The target is a bacterial 2-phospho-L-lactate transferase, possibly just one domain of it. The site is an exposed β-strand with helices on either side. The starting design, an 84-residue minibinder, pairs its first strand with that strand and rests its own helices and remaining strands on the surrounding surface.

Target sequence: MLGMRLVGLENARASEAVLTALDEADGVIFCPSNPFVSIGPILALPGVRERVAQTPTIAISPIIGGRALKGPAAKMMAEQGLEVSALGVAQHYAGLVDGFVLDEADVRLEEAVRALGMASLVTDSVMHNAADRKRLATEILSFMKTQWA

Starting binder: EEVEADFVVVDDDEELAELDPNKRRIVVIAYLDPDDEDDDELARFLRDFAEASDPDDPIFFLVPRRPDGRLVLLASPDPLRRDR

Backbone model:
């Protein structure tokens, strides 16, 4: 129900605690959420995008091998005429995101992602089980630390 | 202040001001797909971030919550247990 989320989020405001947390953040990580109906509306709240832009930020691709892990992101990208790929997501985030995490299925896109000015991490980003989730979280946190300089 | 199972809602910026300024802070932005009736995998992934984090690099989570989509700031409970 895209309309219901957008209406509610459009009228929402970030609390002072949220804005302070972003002001004090040394790194920001976007989970592999839909860039258009999930991450985008959060960034659109007053004061949020500009704080993220001031901070080293990495994003995890929600598109693997041309398919979304969950939800309608791939279909929405196709409907908007965007390339349905991890690169298409990276292009959407260009200018905001400093590092991008790609699945191994998308390793051929890594050079193009770096050409956007982003650092890259290629890893198995599909979360099959608890061990995969823990390994992935560890790798992403290590990648975030490389952006601190 | 409301406590959920593994996370504490942070709604007072004074709690943030008391944190050690020499520690690096990470904010994880996550969203649960509203069309997905089972969001346990994302919640488990957020817990895995908390468990994988260095105690010197505290992690906060920024999550929209139902019904109004209001952003909620979450922190791990005070970890009496380190090196997990």

Every structure and outcome here is a computational prediction, and none comes from an assay. Each candidate makes edits to the binder and is compared with the reference, the best design up to that point.

## Candidate 1: positions 24 and 33

Arg24 to Ile with Asp33 to Arg gives a large predicted loss. In the loop before the pairing strand, Arg24 lies against target Asp26 and Trp148, whereas the shorter, uncharged Ile only grazes Asp26. Loop position 33 makes little contact either way. Lost reach at 24 is a plausible cause, though the edits are not separated.

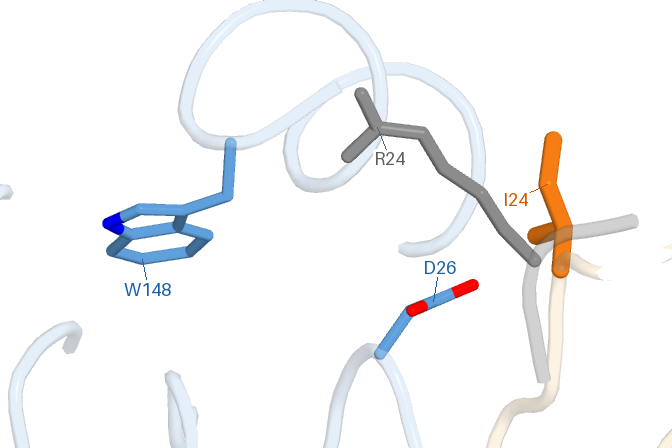
Arg24 to Ile beside target Asp26 and Trp148, with the old side chain gray, the new one orange and target residues blue. These views use one predicted model apiece and draw its polar contacts as dashes; the description keeps to bonds found in a majority of the models.

## Candidate 2: positions 26 and 42

Ile26 to Met with Leu42 to Gln is predicted to be tolerated, with no real change, so the reference stays. On the pairing strand, Met26 keeps target Ile29 and Met144 and trades Trp148 for Gly27 and Leu141. In the third helix, Gln42 swaps packing on target Cys31 for hydrogen bonds to Ser33 and the Pro32 backbone. The exchanges may roughly cancel.

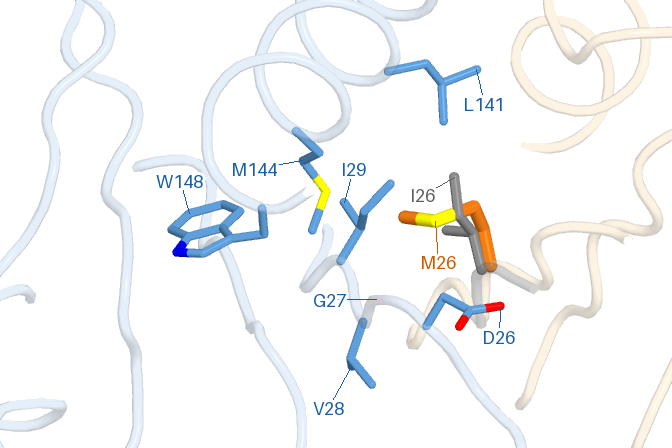
Ile26 to Met among target Ile29, Leu141, Met144 and Trp148.

## Candidate 3: positions 48 and 72

Asp48 to Ala with Val72 to Arg comes out ahead in the prediction and becomes the reference. In the third helix, Ala48 still touches target Arg133 but gives up the salt bridge and the contact with Lys134. Strand position 72 has no lasting target contact in either form. Binder Phe45 adds target Pro32, but the contacts do not clearly explain the gain.

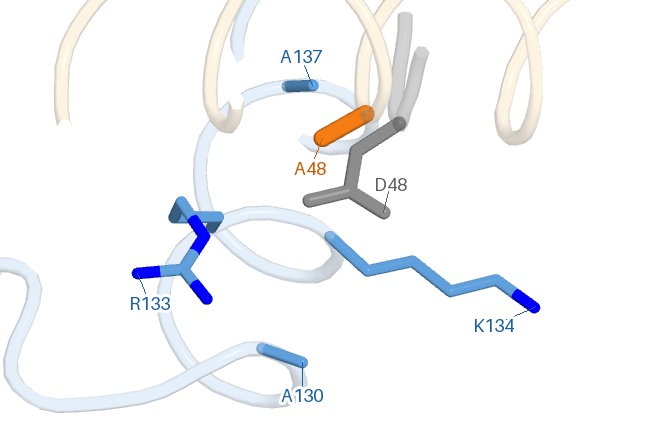
Asp48 to Ala near target Arg133, Lys134 and Ala137.

## Candidate 4: positions 30 and 48

With Ala30 to Lys and Ala48 to Asp, computed binding goes down sharply, and no reliable pose emerges. Asp48 was already compatible with the starting pose, so suspicion falls on Lys30. Ala30 sits on the pairing strand against target Cys31, where a long, charged side chain probably lacks room.

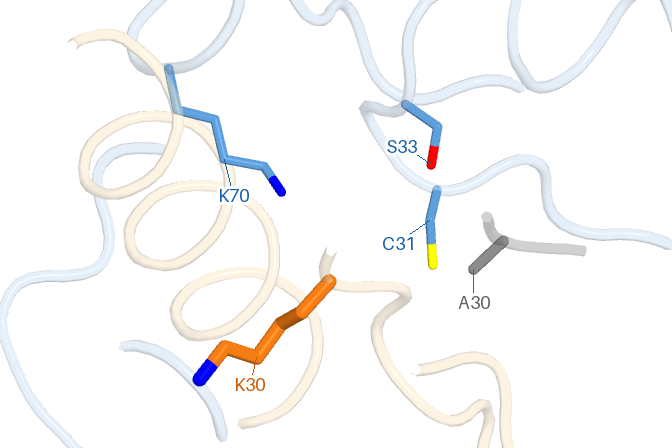
Ala30 to Lys, laid onto the earlier pose, near target Cys31, Ser33 and Lys70.

## Candidate 5: positions 13, 16, 45 and 49

Asp13 to Asn, Leu16 to Ile, Phe45 to Glu and Phe49 to Met are together predicted to be very damaging, leaving the placement uncertain. Positions 13 and 16 face the target helix around Ala17. The two third-helix rings cover a largely hydrophobic patch including target Ile29, Ile60, Met127, Leu136 and Ile140. Burying a glutamate there is the likeliest problem among these edits.

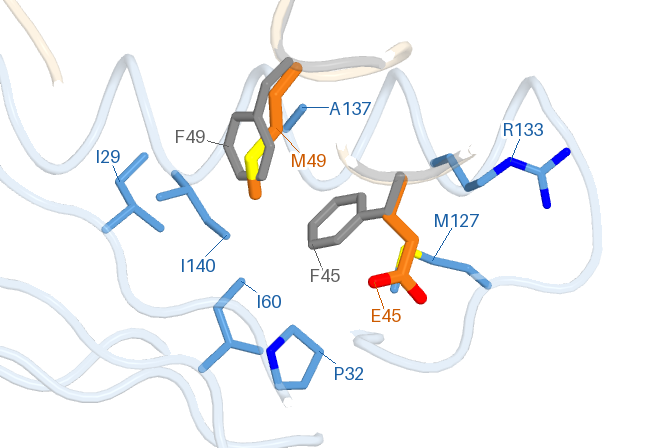
Phe45 to Glu and Phe49 to Met by target Ile29, Ile60, Met127 and Ile140.

## Candidate 6: positions 12, 42 and 73

Asp12 to Trp, Leu42 to Phe and Leu73 to Phe come out behind in the prediction. The pose shifts, and Phe73, on the third strand, loses the leucine's contacts with target Ala17, Val18 and Ala21. Phe42 moves from target Cys31 to Pro32 and Lys70, while Trp12 finds no stable partner. The rings may be too bulky for the original fit.

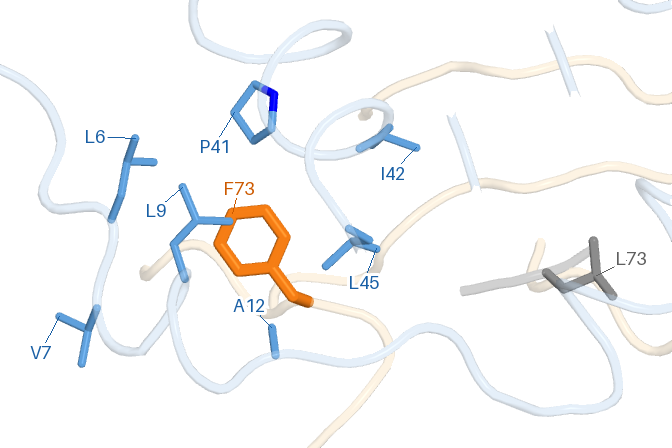
Leu73 to Phe, with the old binder laid onto the new pose, near target Leu9, Ile42 and Leu45.

## Candidate 7: positions 13, 31, 64 and 70

Asp13 to Pro, Tyr31 to Ser, Pro64 to Ile and Arg70 to Asn yield a predicted gain, and all are carried forward. In the second helix, Pro13 removes a negative charge beside target Glu16 and nestles against Glu16, Ala17 and Thr20. Ser31 keeps target Ser38, and Asn70 gains a hydrogen bond to the target's Arg13 backbone. Ile64 leaves target Ile42, but binder Arg65 now covers it and Pro41. Relieved repulsion may help, though no edit is isolated.

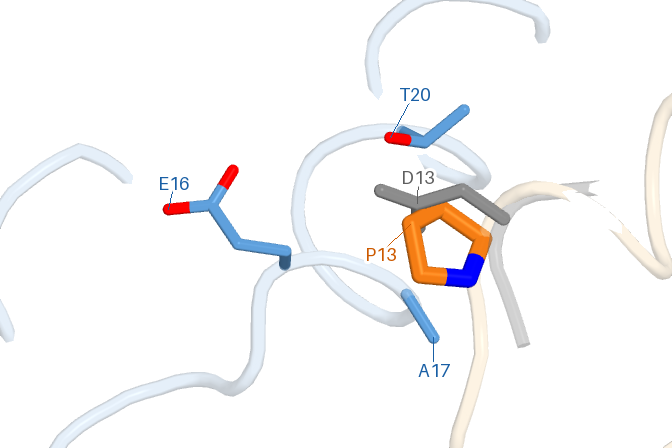
Asp13 to Pro against target Glu16, Ala17 and Thr20.

## Candidate 8: positions 30, 41 and 69

Ala30 to Tyr, Glu41 to Ser and Gly69 to Tyr make a design far inferior by the score. Ser41 forfeits the third helix's salt bridge with target Arg133. Tyr30 presses on target Cys31, while Tyr69 loses the glycine's faint contacts with target Ala12 and Leu45. The binder shifts, perhaps because large rings replace very small residues near the interface.

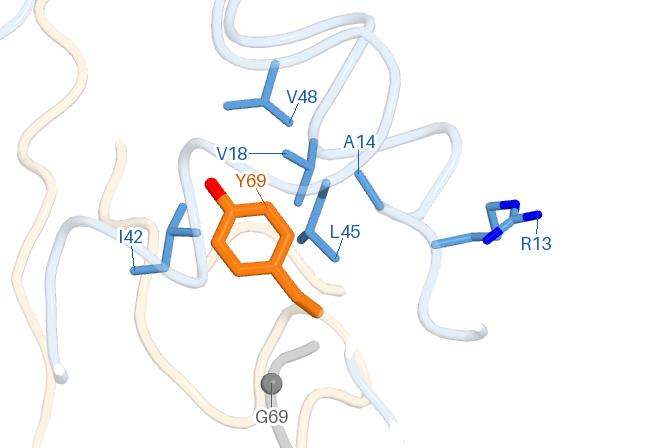
Gly69 to Tyr, with the old binder laid onto the new pose, near target Ala14, Val18 and Leu45.

## Candidate 9: positions 38 and 53

Computed binding goes down with Asp38 to Lys and Ser53 to Ala. In the third helix, Asp38 forms a salt bridge with target Lys70. Lys38 still touches that residue but brings a like charge, which could explain the altered pose. Loop position 53 is marginal before and after.

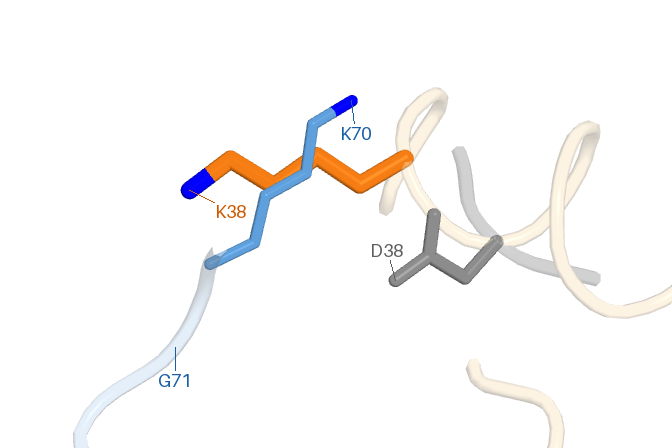
Asp38 to Lys beside target Lys70 and Gly71.

## Candidate 10: positions 25, 42, 54 and 55

A predicted loss follows Arg25 to Leu, Leu42 to Val, Asp54 to Asn and Pro55 to Thr. Leu25 preserves the strand's backbone hydrogen bonds and adds packing, but cannot form the salt bridge to target Glu24. Val42 no longer reaches target Cys31. In the loop, Asn54 drops a salt bridge to target Lys145, and Thr55 loses a faint touch there. The missing charge pairs may outweigh the new packing.

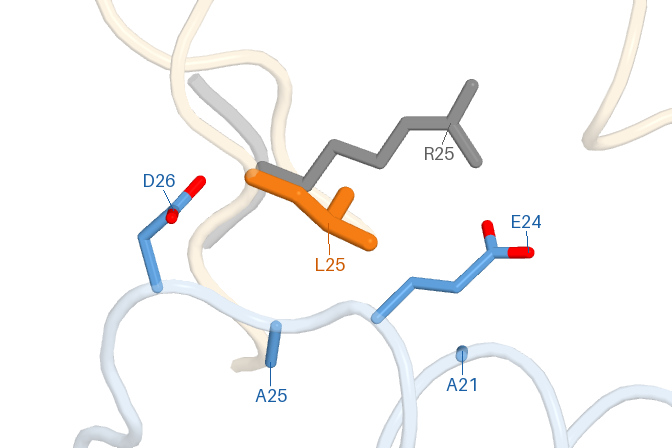
Arg25 to Leu near target Ala21, Glu24, Ala25 and Asp26.

## Candidate 11: positions 12, 18 and 60

Asp12 to Ser, Glu18 to Lys and Phe60 to Leu are predicted to be advantageous, making this the new reference. Position 12 still only brushes target Ala17, helix position 18 stays off the interface, and Leu60, on the second strand, has less contact with target Leu141. Elsewhere, binder Leu16 and Ile26 regain target Ala17 and Met144, respectively. The edited residues' own contacts do not explain the result.

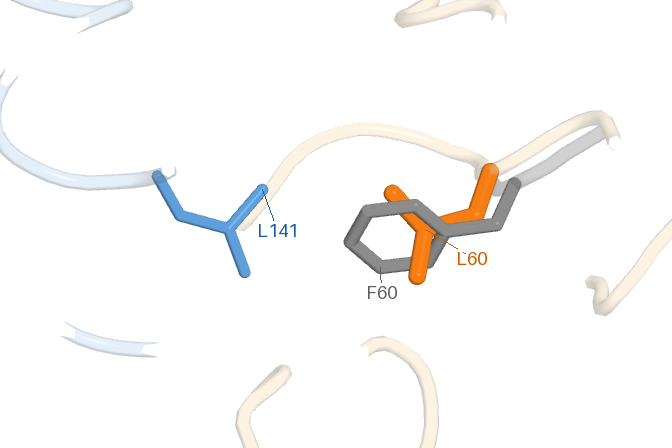
Phe60 to Leu beside target Leu141.

## Candidate 12: positions 10, 12, 16 and 25

Val10 to Thr, Ser12 to Phe, Leu16 to Asn and Arg25 to Glu fall far behind in the prediction. Polar Asn16 abandons the leucine's patch on target Ala17, Thr20 and Ala21. Glu25 retains the backbone pairing but puts a like charge beside target Glu24 in place of a salt bridge. Both are plausible costs, while loop positions 10 and 12 have little contact to lose.

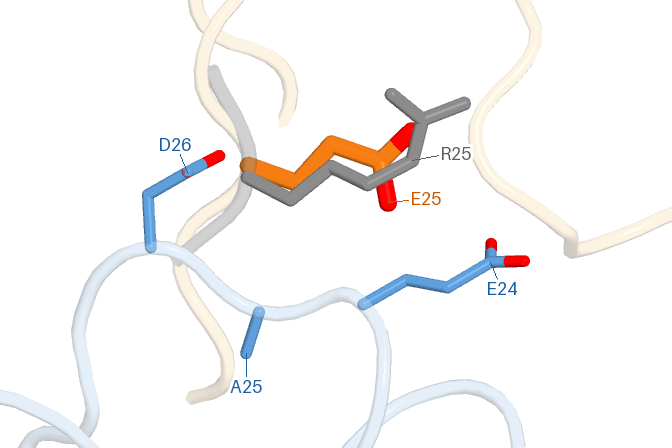
Arg25 to Glu next to target Glu24, Ala25 and Asp26.

## Candidate 13: positions 11, 41 and 44

For Asp11 to Gly, Glu41 to Pro and Arg44 to Asp, the predicted loss is large. Asp44 removes a like charge near target Arg133, but Pro41 gives up the salt bridge to it and may distort the third helix. Gly11 loses a light touch on target Ala17. The pose changes, and binder Pro13 slips off target Glu16 and Ala17.

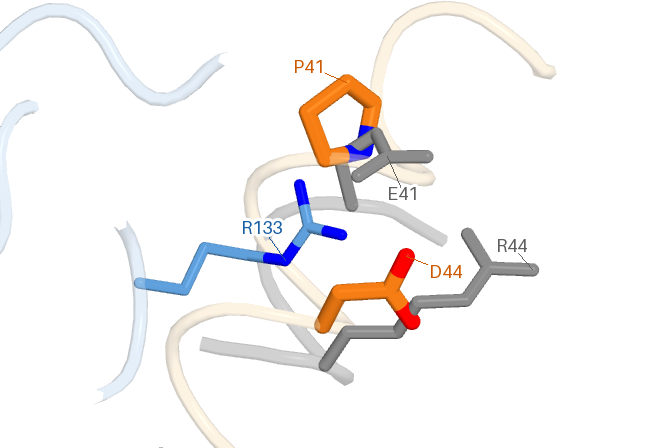
Arg44 to Asp and Glu41 to Pro near target Arg133.

## Candidate 14: positions 44 and 45

Arg44 to Asp with Phe45 to Val sends computed binding down steeply. Asp44 now forms a salt bridge with target Arg133. Val45, however, loses the ring's contacts with target Pro32, Ile60, Met127, Leu136 and Ala137. The emptied hydrophobic patch probably costs more than the charge pair returns, although Asp44 is never tried alone.

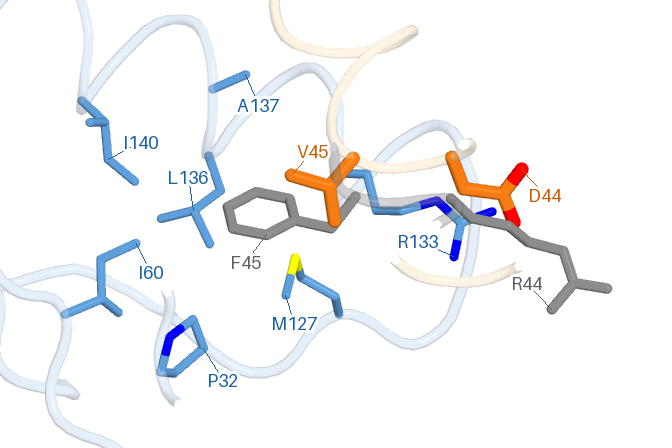
Phe45 to Val and Arg44 to Asp by target Ile60, Met127, Arg133 and Leu136.

## Candidate 15: positions 29, 30, 42 and 48

Ile29 to Pro, Ala30 to Ser, Leu42 to Gln and Ala48 to Trp are predicted to be severely damaging, with no dependable pose. Ile29 contacts target Val28, Phe30 and Ile42, and its backbone bonds to target Ile29 and Cys31. Proline lacks the amide hydrogen that such pairing uses, making it the leading suspect. Trp48 may also crowd target Arg133. Gln42 was tolerated in candidate 2, and Ser30 cannot be judged separately.

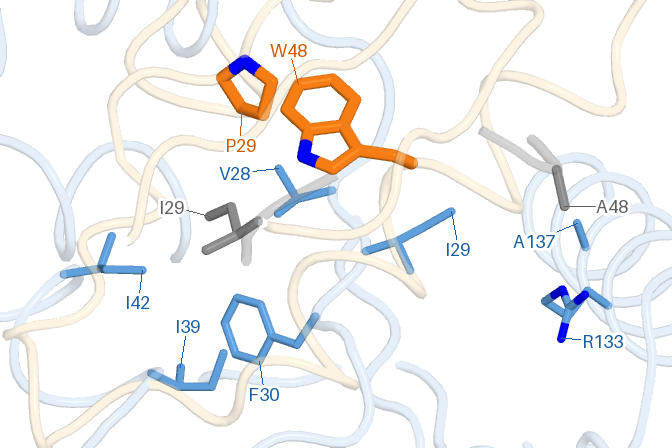
Ile29 to Pro and Ala48 to Trp, laid onto the earlier pose, near target Val28, Phe30, Ile42 and Arg133.

## Candidate 16: positions 11, 27, 36 and 65

Asp11 to Trp, Val27 to Tyr, Asp36 to Glu and Arg65 to Val prove much inferior by the score. Tyr27 keeps the strand pairing but trades target Leu22 for Ala21 and Ala25, suggesting the ring cannot fit where valine does. Val65 loses target Pro41 and Ile42. In the loops, Glu36 picks up target Val37, and Trp11 only skims target Ala17.

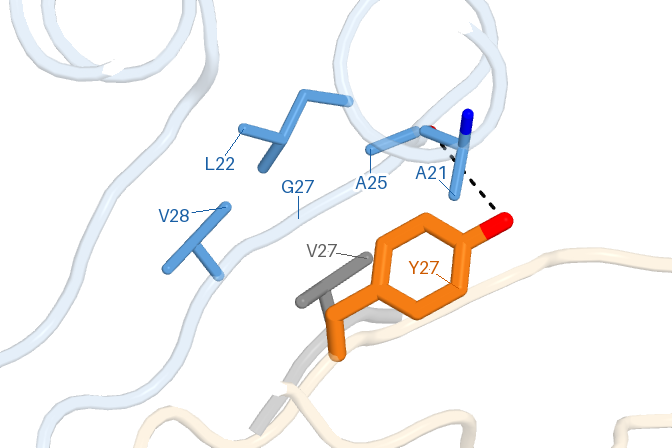
Val27 to Tyr among target Ala21, Leu22 and Ala25.

## What the predictions favor

The best design is candidate 11, which combines the edits of candidates 3, 7 and 11. It comes out far ahead of the start, with a confidently predicted interface.

Final binder: EEVEADFVVVDSPEELAKLDPNKRRIVVIASLDPDDEDDDELARFLRAFAEASDPDDPILFLVIRRPDGNLRLLASPDPLRRDR

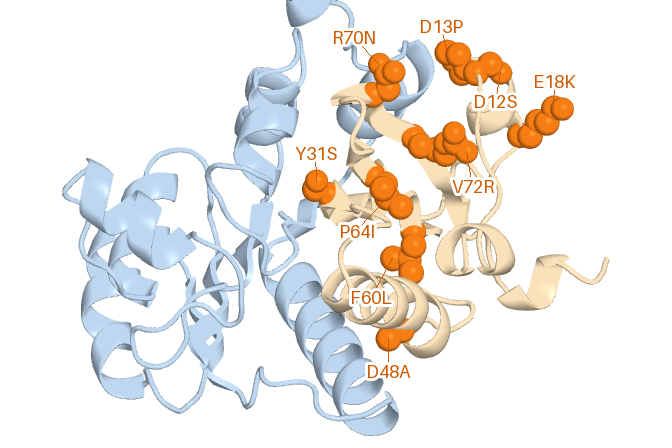
The final complex, with the target pale blue, the binder pale orange and side chains that differ from the start as orange spheres.

Since every candidate combines edits, preferences at single positions are inferences. The predictions favor unbroken backbone pairing from binder positions 25, 27 and 29 to the target's Asp26 to Cys31 stretch, with compact hydrophobic Val27 and Ile29 and a small residue at 30. On one side, Phe45 and Phe49 cover the patch around target Ile60, Leu136 and Ile140. On the other, Pro13, Leu16, Leu71 and Leu73 supply nonpolar contact with the target helix around Ala17, while the long Arg65 reaches target Pro41 and Ile42.

At the rim, the predictions favor binder Arg24 by target Trp148, Arg25 opposite target Glu24, and acidic binder residues at 38 and 41 near target Lys70 and Arg133. The changes to avoid are proline in the pairing strand, bulk at 27, 30, 69 or 73, a small or charged residue at 45, a polar one at 16, and charge reversal at 25 or 38.